# Exploring a nanobody's interface with CheD

Our target was the chemotaxis protein CheD from Desulfovibrio aminophilus.

Target sequence: MNAILSPEGFPVQHLGIGEGGVFETPARVHVLLGSCVAVTFHSPSRGIGATFHALLPSRAEFARQGQDDGPFRYVDSAISELLSRLRGLRCMADLEVKVFGGANSLVQGEFGIGMKNVRTAFASLALSGLRVSASNVGGTRGRKLVFLPSSGEVYMKVLSETPVSGMTASLNRCPLGKP

Starting nanobody, numbered sequentially rather than by an antibody scheme: QVQLVESGGGLVQAGGSLRLSCAVSGRTFSRLTVGWFRQAPGKEREFVAGISASGGTTYVADSAKGRFTISRDNAKNSVYLQMDSLKPEDTALYYCAAVDLDLTTPLDQEPLYEYWGQGTQVTVSS

All structures and shifts in binding were predicted computationally, and none was confirmed by measurement.

## 1. T105S + D108S + P111L

We began with the starting nanobody as the reference, the design to beat, and three changes in its CDR3 loop. T105 had grazed CheD's A126 and G129, D108 had formed a salt bridge with CheD's R131, and P111 had rested on CheD's F122.

In the model, this mutant appeared far worse at binding. It had no reliable bound position, perhaps because it lost a charge pair and a loop-stiffening proline together.

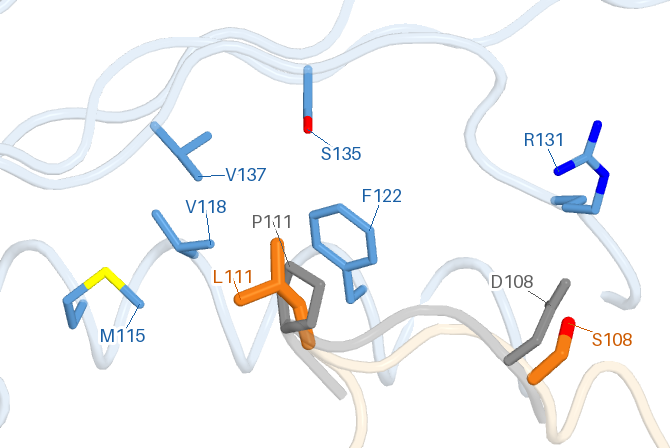
P111L and D108S near target F122 and R131, with old side chains in gray, new ones in orange and target residues in blue. Here and below, any dashes link polar atoms that lie close in one sampled model; the text goes by what most predictions agree on, which may be fewer bonds.

## 2. P106V + E114K

The binder's P106 had lain against target A126, L130 and R131, where a helix gives way to a loop, and its E114 against target R119.

This mutant was predicted to bind more tightly and became the reference. V106 kept target A126 and R131, K114 still met target R119, and the binder's L103 lost target L127. Those contacts did not explain the gain, and neither change could be credited alone.

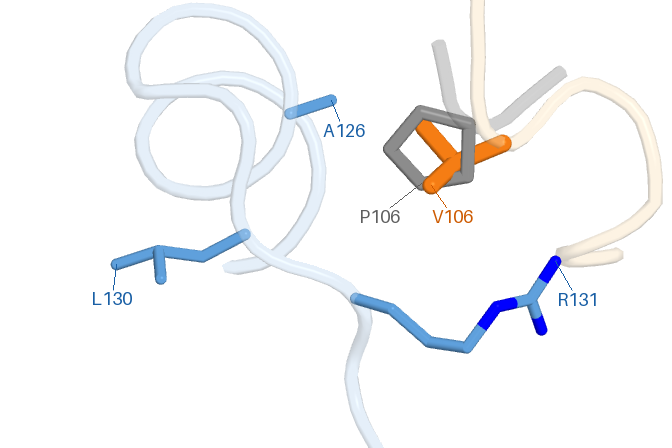
P106V beside target A126, L130 and R131.

## 3. D102N + V106I + K114A

In our new reference, D102 had no steady partner, V106 touched target A126 and R131, and K114 leaned on target R119.

With these changes, the modelled complex seemed much more loosely bound, and no dependable arrangement emerged. The old contacts offered no clear cause, although D102 might have helped shape the loop without touching CheD.

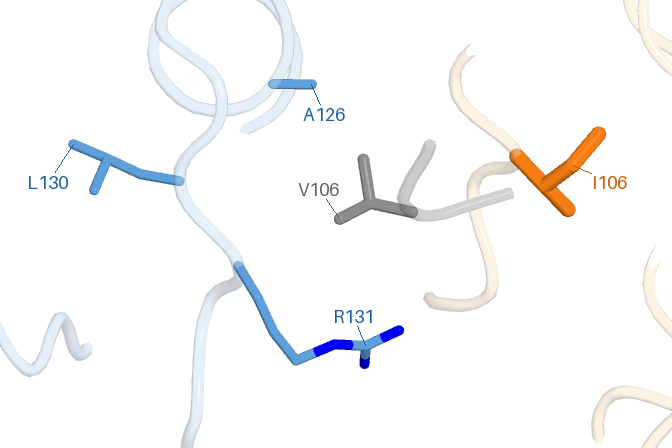
V106I laid onto the reference pose, beside target A126, L130 and R131.

## 4. D108Y + P111F + Y113W

What about larger, aromatic side chains? D108 had paired with target R131, P111 had sat on target F122, and Y113 had only brushed target R119.

Predicted affinity fell sharply, and the binder could not be placed with confidence. Tyrosine could not replace the aspartate's charge, and the added bulk may have crowded the interface.

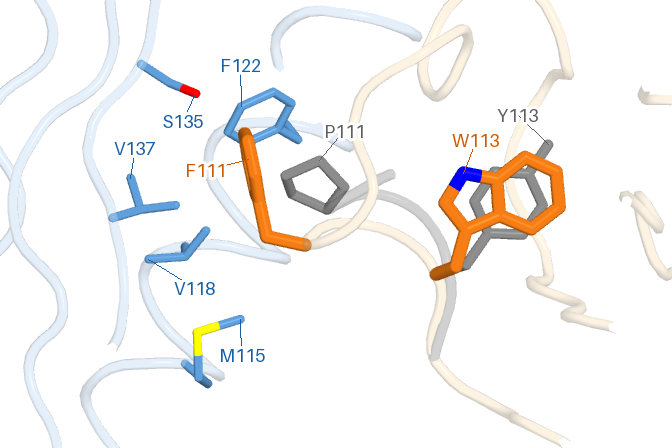
P111F and Y113W overlaid on the reference pose, near target M115, V118 and F122.

## 5. L101Y + L112F

Both of these binder leucines had faced the CheD helix, L101 at its A123 and L112 at its F122.

Once the changes were introduced, binding was expected to weaken greatly. Yet Y101 hydrogen-bonded to the backbone of target A123, and F112 spread across target F122, L125, A126 and V132. The binder's T105 also gained a backbone hydrogen bond with target R131, while its Q109 came off target F122. Perhaps the rings disturbed the fit around them; a longer list of contacts was no guarantee of a better design.

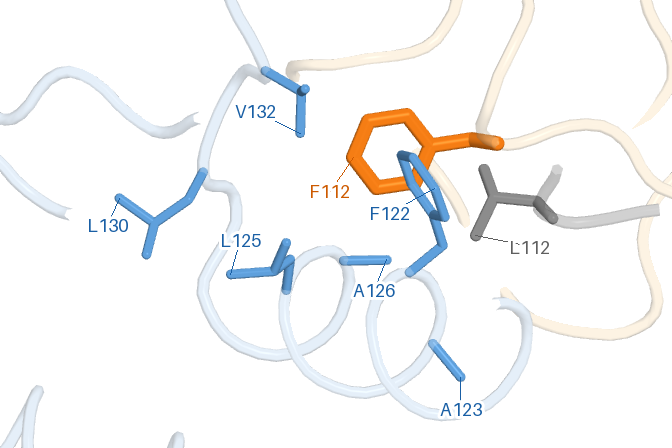
L112F among target F122, L125, A126 and V132.

## 6. L112K + Y113F

Here L112 had supplied a nonpolar contact with target F122, while its neighbor Y113 had scarcely reached target R119.

Carrying this pair, the binder was predicted to be severely impaired relative to the reference, with no trustworthy pose. A charged lysine seemed a poor substitute on a hydrophobic patch, though the lost tyrosine hydroxyl could also have mattered.

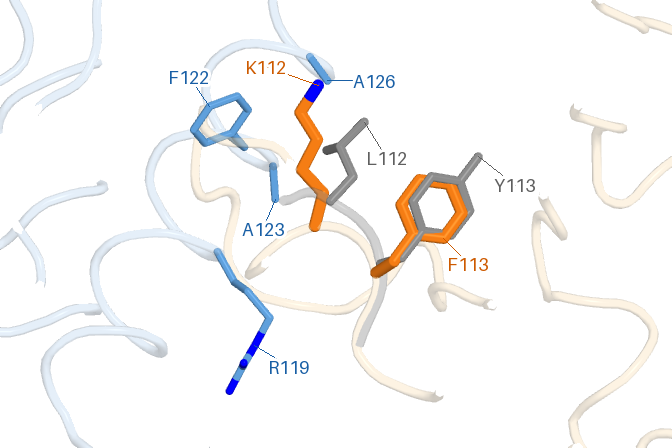
L112K and Y113F laid onto the reference pose, near target R119 and F122.

## 7. D108E + P111A + Y113R

We returned to D108, the partner of target R131, along with P111 on target F122 and Y113 at the fringe of target R119.

In the model, these changes appeared to leave the binder much worse at binding, and its position was unresolved. Keeping a negative charge at 108 was therefore not enough in this combination. Glutamate's extra length, a looser backbone at 111 or repulsion between arginines could each have contributed.

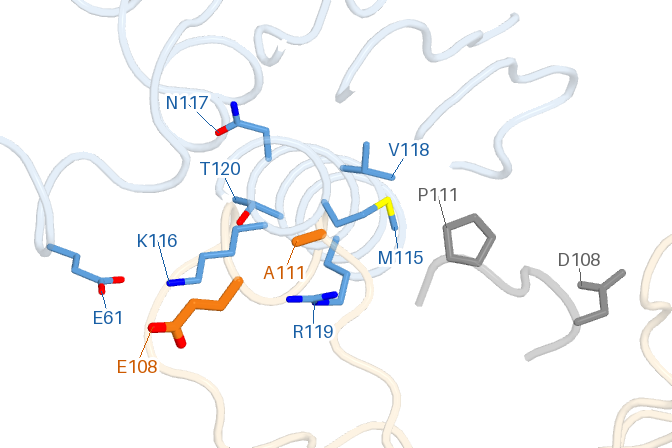
D108E and P111A overlaid on the reference pose, with target M115, V118 and R119 among the residues drawn.

## 8. D108K + L112F

This mutant reversed the charge of D108, which had bridged to target R131, and enlarged L112, which had touched target F122.

It was predicted to bind far less tightly than the reference and gave no convincing complex. Mutant 5 had retained a pose with L112F, so repulsion between the lysine and target R131 was a plausible additional burden.

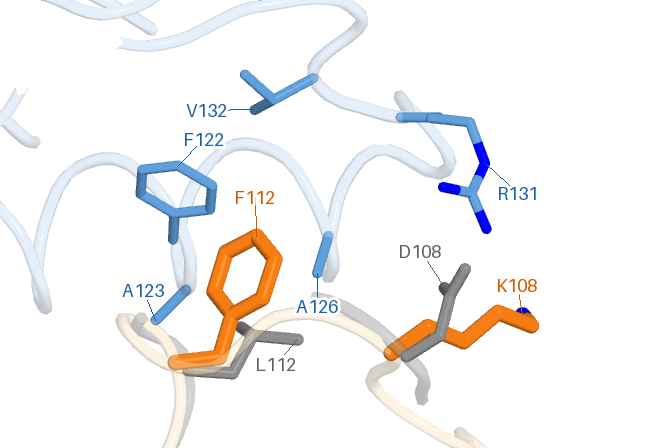
L112F and D108K laid onto the reference pose, near target F122 and R131.

## 9. V106I + E110L + K114A

V106 had rested on target A126 and R131, E110 had made no lasting contact, and K114 had lain against target R119.

With this trio, the computed complex seemed more tightly bound, and it became our reference. I106 covered target A126, G129, L130 and R131, and the binder's L101 picked up target L127. L110 had no steady partner, and A114 only skimmed target R119.

Isoleucine's extra carbon probably suited the end of the helix. But remember that mutant 3 also carried V106I + K114A. The difference lay in omitting D102N, adding E110L, or both, so positions without steady contacts evidently mattered.

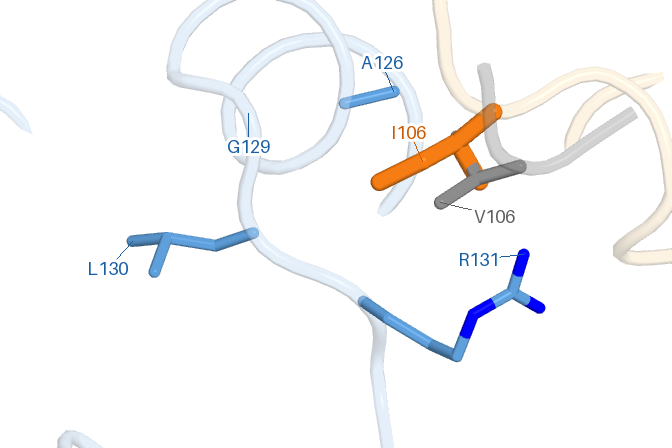
V106I against target A126, G129, L130 and R131.

## 10. T105Q + I106W + A114W

In this reference, T105 brushed target A126 and G129, I106 sat on target A126 and G129 through R131, and A114 hardly met target R119.

Computed affinity was greatly reduced. Q105 stayed peripheral, and W114 lay against target K116 and R119. W106 hydrogen-bonded to the backbone of target G129 but lost target A126, suggesting that tryptophan was too large to fit helix and loop together, though it was not tested alone.

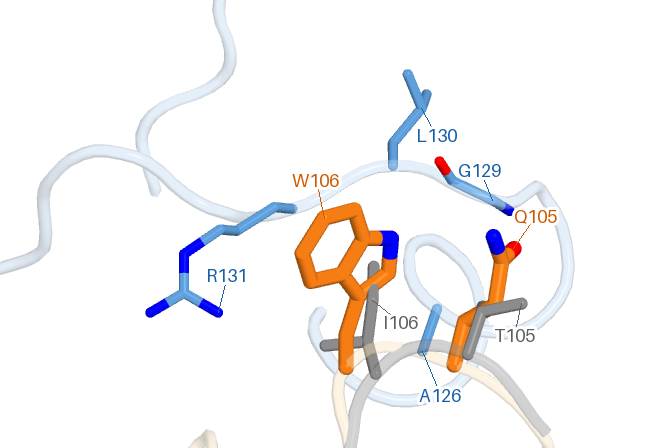
I106W and T105Q beside target A126, G129, L130 and R131.

## 11. T105M + I106D + L112E

Acids replaced I106, which had spanned target A126 and the adjoining loop, and L112, which had met target F122. T105 had made only glancing contact with target A126 and G129.

With these changes introduced, binding was expected to weaken drastically, and no reliable pose was found. The likely cost was putting charges, which prefer water, where two hydrophobic side chains had fitted.

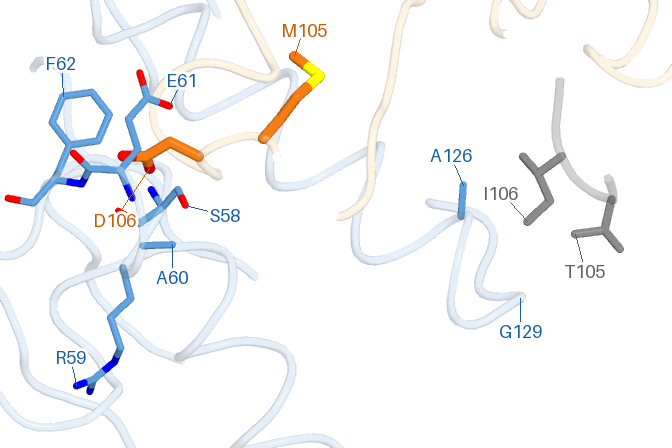
I106D and T105M overlaid on the reference pose, with target S58 through F62, A126 and G129.

## 12. L101Q + D108T + P111L

L101 had nestled against target A123 and L127, D108 had paired with target R131, and P111 had touched target F122.

Carrying these changes, the binder was heavily impaired in predicted binding, and its placement was uncertain. A polar glutamine probably suited the nonpolar helix face poorly, but losing the aspartate and proline could have been enough.

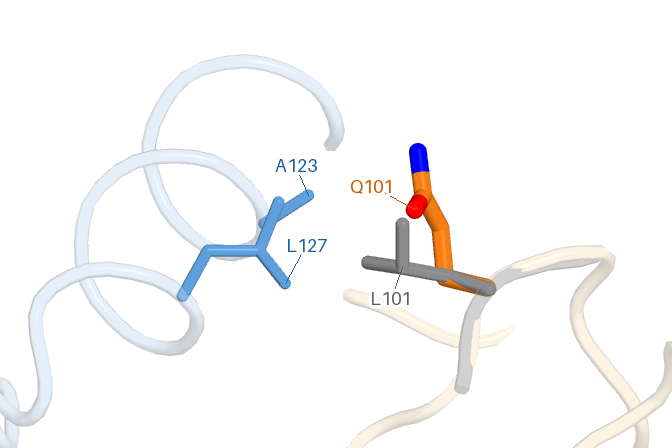
L101Q laid onto the reference pose, beside target A123 and L127.

## 13. I106L + P111N + Y113M

I106 had occupied the target's helix end, from A126 to R131. P111 had contacted target F122, and Y113 had grazed target R119.

In the model, this mutant appeared far worse at binding, with no settled arrangement. Notice that D108 was still present. Suspicion fell on the lost proline, since asparagine offers neither its rigidity nor its nonpolar ring, but the other changes were not cleared.

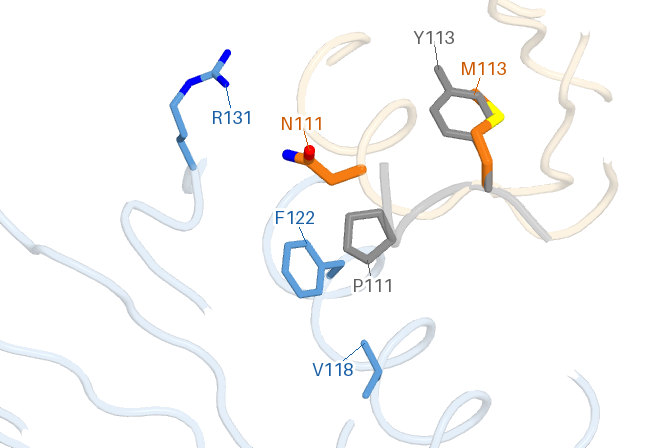
P111N and Y113M overlaid on the reference pose, near target V118, F122 and R131.

## 14. D108N + L112M

Both changes roughly preserved size. D108 had made the salt bridge to target R131, and L112 had leaned on target F122.

The mutant was predicted to bind less tightly than the reference, a plain loss but milder than the others. N108 hydrogen-bonded to target R131, and M112 stayed on target F122. The binder's L103 and Q109 gained contacts with target A126 and R131, respectively. A neutral hydrogen bond may have only partly replaced the charge pair, though methionine's flexibility could also have cost something.

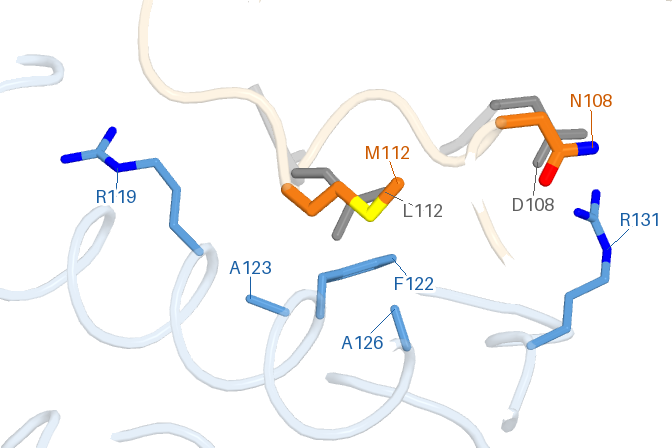
L112M and D108N near target F122, A126 and R131.

## 15. D102Y + D108G

Two binder aspartates changed here: D102 had lightly touched target L127, and D108 had held target R131.

The modelled complex seemed far more loosely bound, and the binder sat differently. Y102 made a backbone-to-backbone hydrogen bond with target G20 and lay against target G70, P71 and F72, while G108 had no steady partner. Losing the salt bridge may have released the original pose.

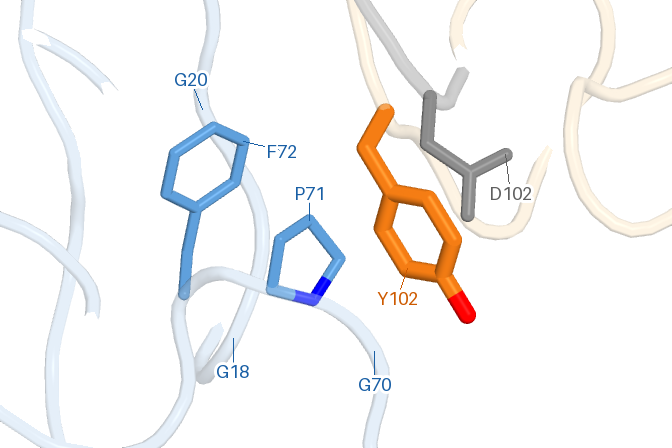
D102Y near target G20, G70, P71 and F72, with the reference binder laid onto the mutant's pose.

## 16. D102N + Q109E + Y113F

Q109 had rested on target F122 and V132 and hydrogen-bonded to the latter's backbone. D102 and Y113 had just reached target L127 and R119, respectively.

Predicted affinity dropped steeply, again with a different pose. N102 lay along target V154 through M156, E109 made hydrogen bonds with target N136, T140 and R141, and F113 had no lasting contact. Unlike glutamine, a charged glutamate side chain cannot donate a hydrogen bond, which might have broken the link to target V132. D102N, shared with mutant 3, was another suspect.

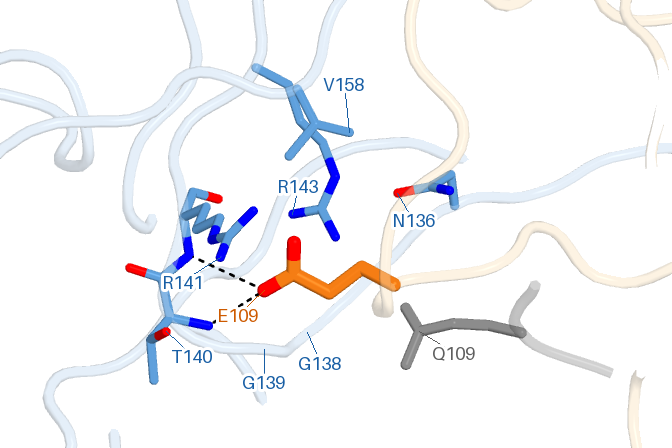
Q109E near target N136, T140 and R141, with the reference binder laid onto the mutant's pose.

## 17. I106K + P111L

I106 had fitted against target A126, G129, L130 and R131, and P111 against target F122.

With this pair introduced, binding was expected to weaken greatly, and the binder found no credible position. Lysine may have been repelled by target R131, while leucine removed the proline's restraint on the loop.

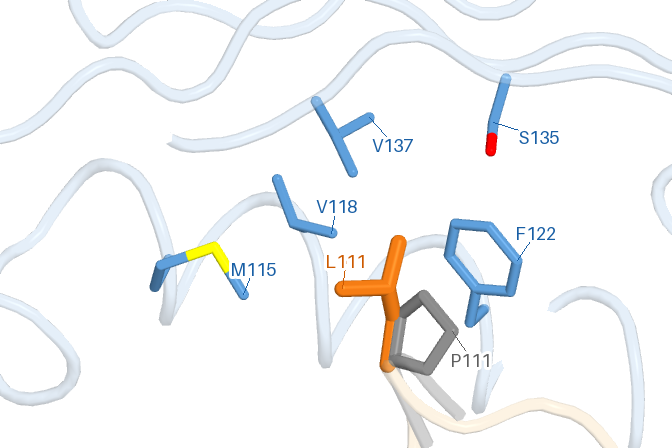
P111L overlaid on the reference pose, near target M115, V118 and F122.

## What CheD wanted from a binder

The best design was mutant 9, which built on mutant 2 and differed from the start by P106I + E110L + E114A. It was predicted to bind far better than the starting nanobody, with a confidently modelled interface.

Final sequence: QVQLVESGGGLVQAGGSLRLSCAVSGRTFSRLTVGWFRQAPGKEREFVAGISASGGTTYVADSAKGRFTISRDNAKNSVYLQMDSLKPEDTALYYCAAVDLDLTTILDQLPLYAYWGQGTQVTVSS

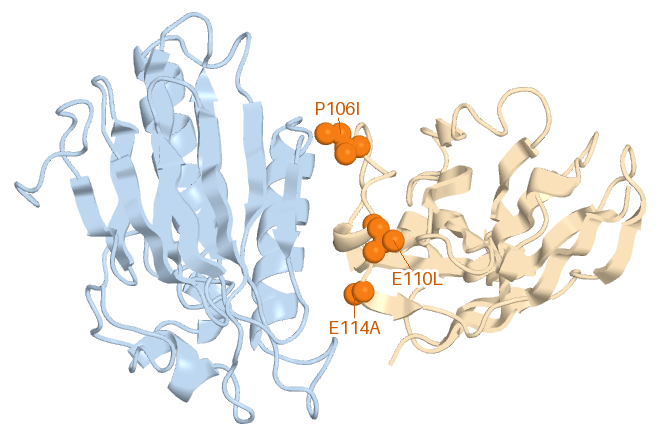
The whole final complex, with CheD in pale blue, the binder in pale orange and the side chains of P106I + E110L + E114A as orange spheres.

So what did the predictions favor? They favored a CDR3 that laid moderately sized nonpolar side chains along the target's helix and following loop: L101 on target A123 and L127, P111 and L112 on target F122, and I106 on target A126 and G129 through R131. Two polar links completed the interface, from D108 to target R131 and from Q109 to the backbone of target V132. Leucine at binder position 110 and alanine at 114 were compatible with this fit while making little direct contact.

Every mutant that replaced the binder's D102, D108, P111 or L112 fared worse, although changes always came in groups, so individual blame remained an inference. The predictions favored keeping those residues and Q109, and avoiding aromatic rings at binder positions 101, 106 and 112 and charges at 106 and 112.